A phenylalanine on one strand of the DUF1508 domain-containing protein from Pseudomonadota marks the site where a nanobody's framework rests. All structures and binding effects here are computed, and would need experiments to confirm them.

Target: MINGTAQEFSGLFNLPGEGFVAQLRNSTGTVLYDKQGLQFLILQRKESGLETRAAEEALARINTLSVTLAVQPV

Starting nanobody: QLQLQESGPGLVKPSETLSLTCTVSGGSVSSGGYYWGWIRQPPGKGLEWIGHIDHSGRTKYNPSLENRVTISVDTSKNQFSLKLSSVTAADTAVYYCARLRRLSPHGWYLGYRGQGTLVTVSS

Modelled complex:
């Protein structure tokens, strides 16, 4: 996937069997990332000198949902 | 080139079963490594993944719908289908079929999606 293209955070979904994922779009396609995928994407884009605003916004949104919906083990 | 096309009735009566079919051309529903899924978007709301099926017939469903939904594949027709039972007005939405490919443990490529078809649940 080409890392030099602009990214757009376009949605947040519960992907059955996988939990919440963020949809990021660019000119070459659409990728769904879970929390760890966004963290890795941010690191890769920073290393390449690319913008991370969309991925960081998506990560913040997933972090908010994860805290709200967390279930404590007994 | 891979294409996905939704088909089925645009109007369904309450309490009946919504039934849609996705016809796949330029590729095979039997190909390993792909997941075949259904998504919907109610008017004025966000996208909701309904579920998906893989090449081995294994399904995963949205927990909020799982007791009403069946996704199946027909390899002889190169199609996969959605049945959603006991529909109400809340099930009115644009329905899309889609193919997912796993890129990593933490990422999935949504390479192809159908045009979408509006299904209205009305008396």
């Amino acid at each position: 996937m080409i890392n030099g293209t602009a990214q757009e955070f376009s949605g947040l979904f519960n992907l059955p069997g996988e939990g919440f994922v963020a949809q990021l779009r660019n000119s070459t396609g659409t990728v769904l990332y879970d929390k760890q995928g966004l963290q890795f994407l941010i690191l890769q884009r920073k290393e390449s000198g690319l913008e991370t605003r969309a991925a960081e916004e998506a990560l913040a949104r997933i972090n908010t949902l994860s805290v709200t919906l967390a279930v404590q083990p007994v | 080139q891979l294409q996905l096309q939704e088909s089925g009735p645009g109007l369904v009566k309450p309490s009946e079963t919504l039934s849609l079919t996705c016809t796949v051309s330029g590729g095979s529903v039997s190909s390993g490594g792909y997941y075949w899924g259904w998504i919907r978007q109610p008017p004025g709301k966000g996208l909701e993944w309904i579920g998906h099926i893989d090449h081995s017939g294994r399904t995963k469903y949205n927990p909020s719908l799982e007791n009403r939904v069946t996704i199946s594949v027909d390899t002889s027709k190169n199609q996969f289908s959605l049945k959603l039972s006991s529909v109400t007005a809340a099930d009115t939405a644009v329905y899309y079929c889609a193919r997912l490919r796993r890129l990593s443990p933490h990422g999935w490529y949504l390479g192809y999606r159908g045009q979408g078809t509006l299904v209205t649940v009305s008396s």

Numbering is sequential along each chain, with no antibody scheme. The nanobody's framework covers target Phe13, Leu15 and Pro16, while its CDR3 loop runs beside the target strand from Thr30 to Tyr33. Every substitution is made in the current lead, initially the starting nanobody.

Round 1. For predicted binding, is arginine 102 to methionine an improvement or a regression?

Result: A large regression. In CDR3, Arg102 forms a salt bridge with target Glu18. Methionine is long but uncharged, and the variant cannot be placed reliably on the target, which suggests that the charge pair matters.

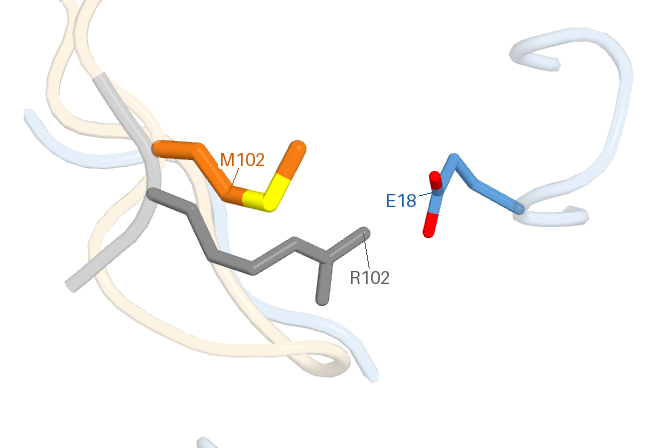
Arginine 102 to methionine, with the old side chain gray, the new one orange and target Glu18 blue. These views use one predicted model apiece and draw its polar contacts as dashes; some don't hold up in repeat predictions, and the text doesn't count them.

Round 2. Would arginine 102 to proline, tryptophan 108 to phenylalanine and leucine 110 to isoleucine be expected to raise or lower binding?

Result: Lower it sharply. Besides the salt bridge, this disturbs two CDR3 residues that pair with the target strand: Trp108 hydrogen-bonds backbone to backbone with target Leu32, and Leu110 with target Thr30. No dependable complex emerges, and the blame cannot be divided.

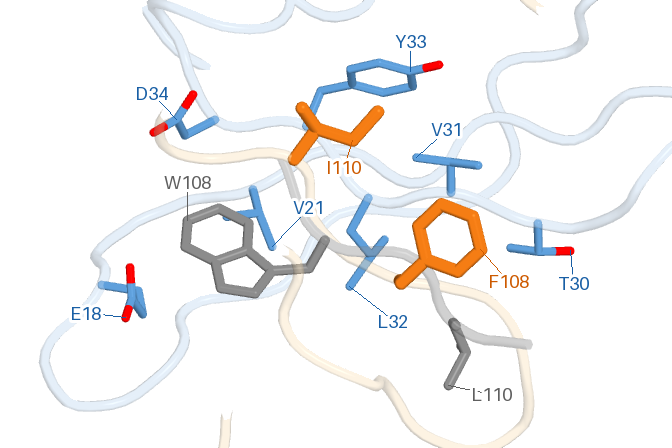
Tryptophan 108 to phenylalanine and leucine 110 to isoleucine, near target Glu18, Thr30 and Leu32.

Round 3. Claim: with tryptophan 108 to phenylalanine alone, predicted binding stays about equal. True or false?

Result: False; the variant is predicted to bind far worse. Trp108 lies against target Leu15, Glu18, Val21 and Leu32. The variant's placement is uncertain, but a single ring probably covers too little of this largely nonpolar patch.

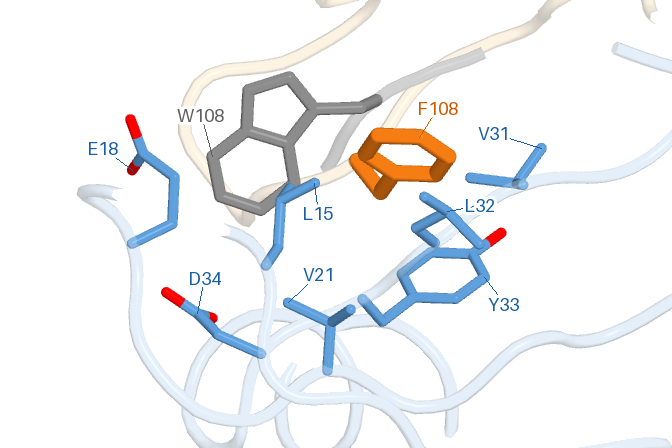
Tryptophan 108 to phenylalanine, laid onto the earlier pose, near target Leu15, Glu18, Val21 and Leu32.

Round 4. Is leucine 110 to aspartate a predicted improvement or regression?

Result: A severe regression. Leu110 rests against target Thr30, whereas the variant finds no convincing fit. Burying a charge beside the paired backbones is probably costly.

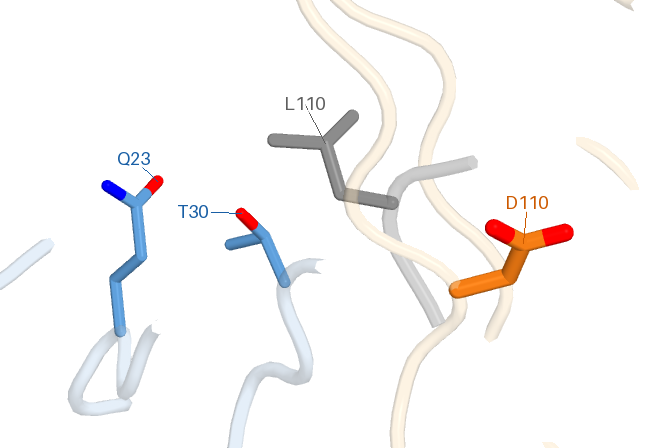
Leucine 110 to aspartate, near target Gln23 and Thr30.

Round 5. Would leucine 100 to isoleucine, serine 104 to asparagine and glycine 107 to valine be expected to raise or lower binding?

Result: Raise it, most likely; this CDR3 variant becomes the current lead. Gly107 only grazes target Leu32, while Val107 offers a nonpolar side chain to target Tyr33. Position 100 loses faint contacts with target Leu15 and Leu32, position 104 has no steady partner either way, and binder Leu103 leaves target Val31. The valine is a plausible contributor, but is not tested alone.

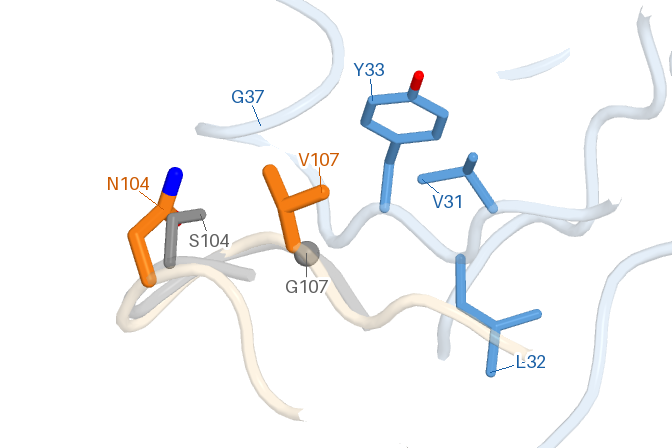
Glycine 107 to valine and serine 104 to asparagine, with target Val31, Leu32 and Tyr33.

Round 6. Claim: histidine 52 to serine, histidine 106 to serine and tryptophan 108 to aspartate leave modelled binding about equal. True or false?

Result: False; modelled binding is far worse. In the current lead, CDR2's His52 meets target Pro16, and CDR3's His106 hydrogen-bonds to target Asp34 and Gln36. With three rings replaced by short polar groups, no reliable pose remains. Losing Trp108 might be enough, so the histidines' share is unknown.

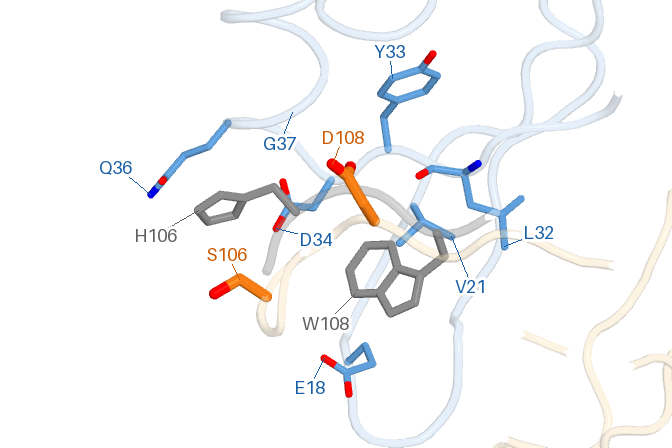
Tryptophan 108 to aspartate and histidine 106 to serine, laid onto the earlier pose, near target Leu32, Asp34 and Gln36.

Round 7. Together, are tyrosine 61 to phenylalanine, valine 107 to methionine and tyrosine 109 to serine an improvement or a regression?

Result: Neither; predicted binding is on par, and the current lead stays. Either ring at CDR2 position 61 just brushes target Pro16. Met107 keeps target Tyr33 and reaches Gly37, while Ser109 gives up a hydrogen bond to the target's Thr28 backbone and only skims Thr30. These effects may be small or may cancel.

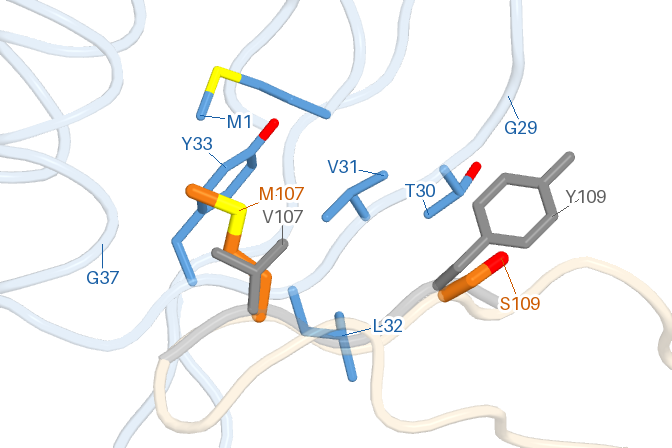
Valine 107 to methionine and tyrosine 109 to serine, near target Thr30, Tyr33 and Gly37.

Round 8. Would isoleucine 100 to leucine be expected to raise or lower binding?

Result: Raise it, and the restored leucine joins the current lead. Ile100 has no lasting target contact, whereas Leu100 settles against target Leu15. Branching farther from the backbone probably puts its methyl groups within reach.

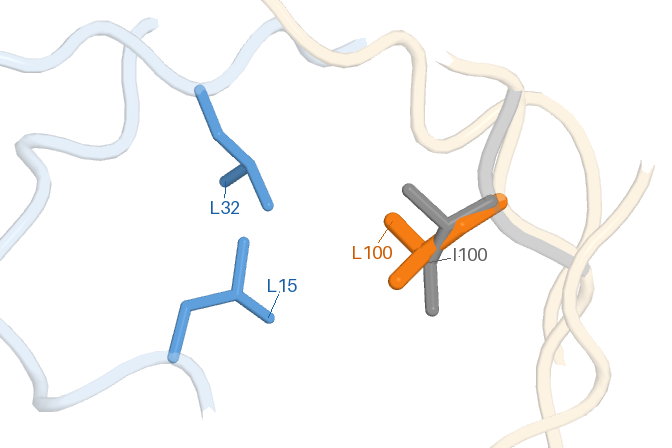
Isoleucine 100 to leucine, near target Leu15 and Leu32.

Round 9. Claim: the valine 107 to alanine variant and the current lead are predicted to bind about equally. True or false?

Result: True, and valine stays. Alanine still meets target Tyr33, while binder Leu103 and His106 pick up target Val31 and Gly37, respectively. A methyl group seems sufficient here.

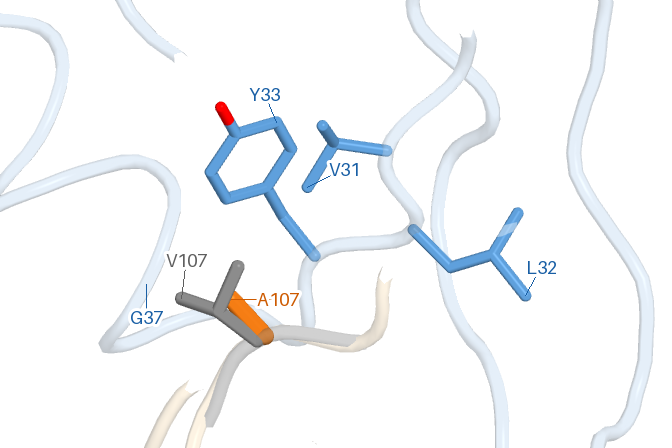
Valine 107 to alanine, near target Val31, Tyr33 and Gly37.

Round 10. For computed binding, are lysine 60 to isoleucine, tryptophan 108 to valine and leucine 110 to histidine an improvement or a regression?

Result: A large regression, with no trustworthy pose. CDR2's Lys60 normally lies against target Pro16. Valine probably leaves much of the tryptophan's patch uncovered, and histidine brings a polar ring where leucine meets target Thr30, but the effects are inseparable.

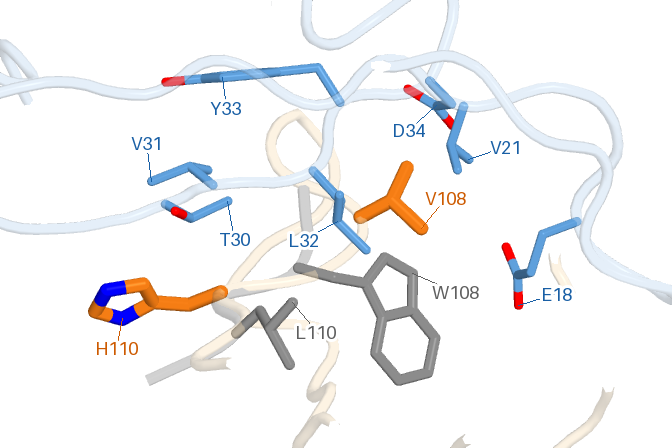
Tryptophan 108 to valine and leucine 110 to histidine, near target Val21, Thr30 and Leu32.

Round 11. Would arginine 102 to histidine, tryptophan 108 to isoleucine and leucine 110 to tyrosine be expected to raise or lower binding?

Result: Lower it greatly. Histidine, shorter and mostly neutral, is an unlikely partner for target Glu18. Isoleucine offers target Leu32 less surface, and tyrosine may crowd target Thr30. Without a credible complex, these remain inferences.

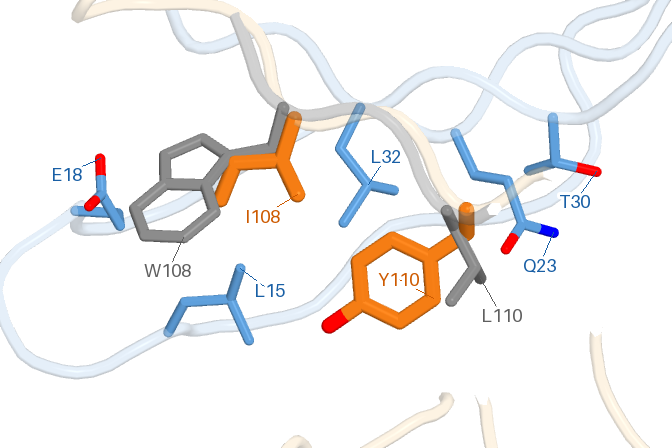
Tryptophan 108 to isoleucine and leucine 110 to tyrosine, near target Glu18, Thr30 and Leu32.

Round 12. Claim: tyrosine 109 to aspartate leaves predicted binding about equal. True or false?

Result: False; the variant is predicted to bind better and becomes the current lead. Tyr109 hydrogen-bonds to the target's Thr28 backbone and touches its Gly29 and Val31, while Asp109 merely grazes target Thr30. Those contacts do not explain the gain. Binder Leu110 now reaches target Leu32, however, so the benefit may be indirect.

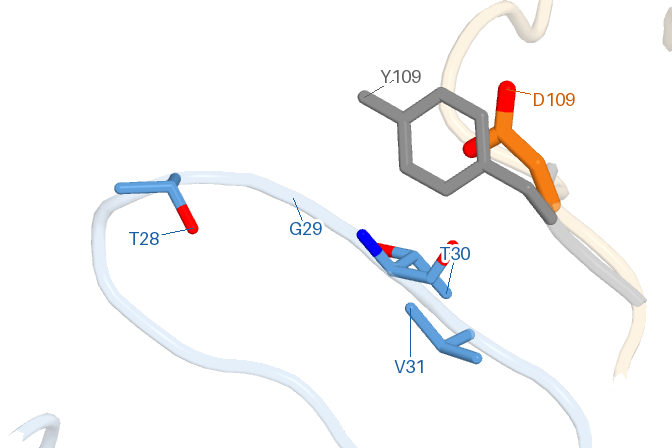
Tyrosine 109 to aspartate, near target Thr28, Gly29, Thr30 and Val31.

Round 13. Is tryptophan 108 to isoleucine alone a predicted improvement or regression?

Result: A large regression. Ile108 keeps the backbone bond to target Leu32 and still touches that residue and Glu18, but loses target Leu15, Val21 and Asp34. Backbone pairing apparently cannot make up for the broad indole ring.

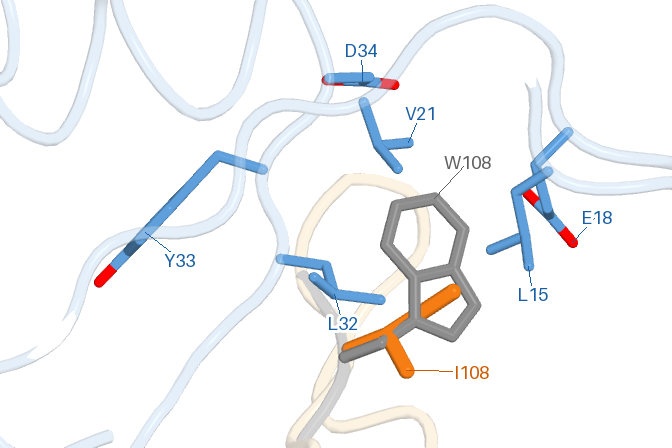
Tryptophan 108 to isoleucine, near target Leu15, Val21, Leu32 and Asp34.

Round 14. Would tyrosine 61 to tryptophan be expected to raise or lower binding?

Result: Neither, most likely, so tyrosine stays. Both rings scarcely reach target Pro16, as suits a position on the rim of the interface.

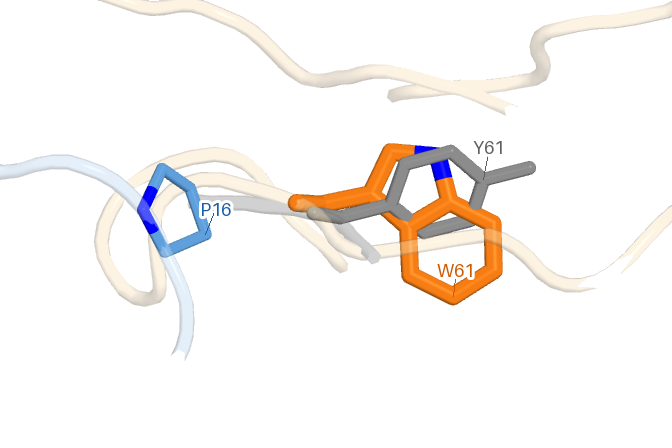
Tyrosine 61 to tryptophan, near target Pro16.

Round 15. Claim: tyrosine 61 to alanine, proline 105 to isoleucine and leucine 110 to isoleucine leave computed binding about equal. True or false?

Result: False; computed binding is far worse. Positions 61 and 105 keep their faint contacts with target Pro16 and Asp34, and binder His106 gains target Gly37. Ile110 retains target Leu32 and the backbone bond to Thr30, but no longer nestles against that threonine. Isoleucine's shape or the loss of proline's rigidity could be responsible.

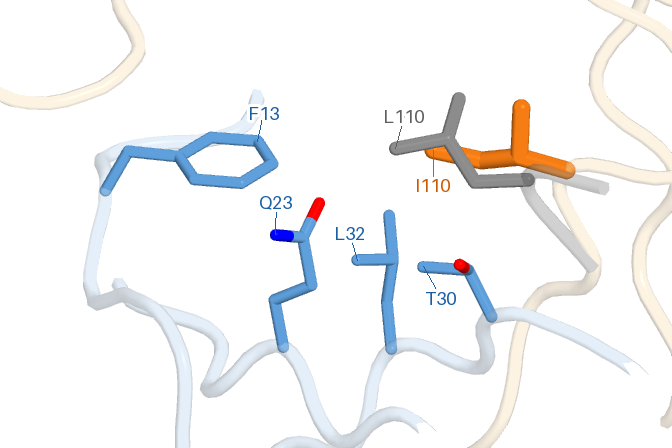
Leucine 110 to isoleucine, near target Phe13, Gln23, Thr30 and Leu32.

Round 16. Are tyrosine 61 to phenylalanine, arginine 102 to lysine and leucine 110 to isoleucine a predicted improvement or regression?

Result: A large regression, which the contacts do not explain. Phe61 still brushes target Pro16, Lys102 bridges to target Glu18, and Ile110 holds target Thr30 and Leu32. Every variant carrying Ile110 fares badly, though always alongside other substitutions.

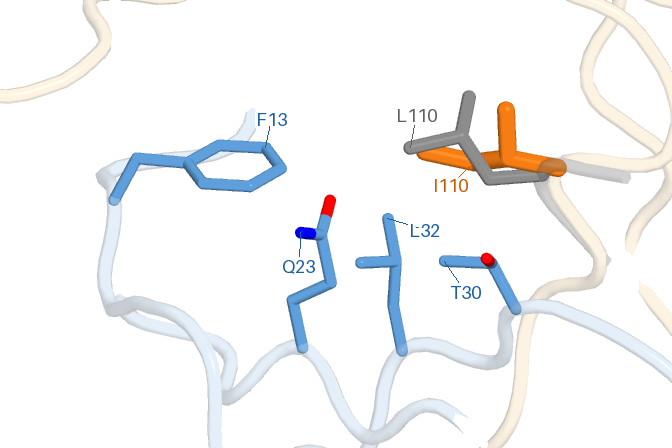
Leucine 110 to isoleucine, with target Phe13, Gln23, Thr30 and Leu32.

The best design is the lead from round 12, predicted to bind far better than the start, with a confidently modelled interface. It carries serine 104 to asparagine, glycine 107 to valine and tyrosine 109 to aspartate.

Final nanobody: QLQLQESGPGLVKPSETLSLTCTVSGGSVSSGGYYWGWIRQPPGKGLEWIGHIDHSGRTKYNPSLENRVTISVDTSKNQFSLKLSSVTAADTAVYYCARLRRLNPHVWDLGYRGQGTLVTVSS

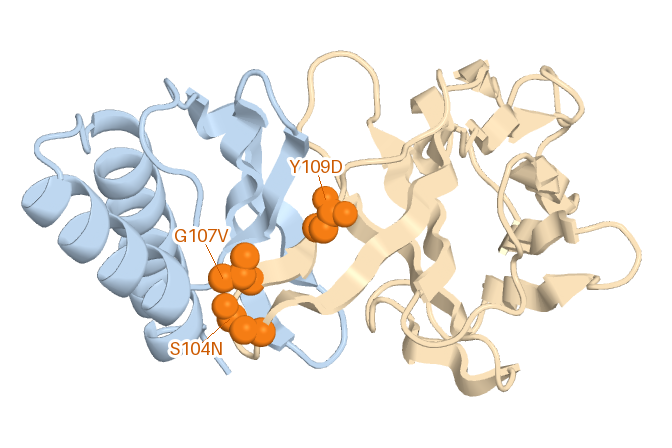
The final complex, with the target pale blue, the binder pale orange and side chains that differ from the start as orange spheres.

The predictions favor a CDR3 whose backbone pairs with target Thr30, Leu32 and Asp34. It should supply a broad tryptophan at 108, arginine at 102 for target Glu18, and leucines at 100 and 110 for target Leu15 and Thr30. Valine or alanine at 107 suits target Tyr33, aspartate outperforms tyrosine at 109, and position 61 tolerates other aromatic rings. Binder Ile39, Leu47 and Trp49 cover target Phe13, binder His52 and Lys60 meet target Pro16, and binder His106 and Arg113 hydrogen-bond to target Gln36 and Gln23, respectively, though none is varied alone. The predictions argue against shrinking 108, removing the charge at 102 or adding one at 110, and counsel caution even with isoleucine in place of either leucine.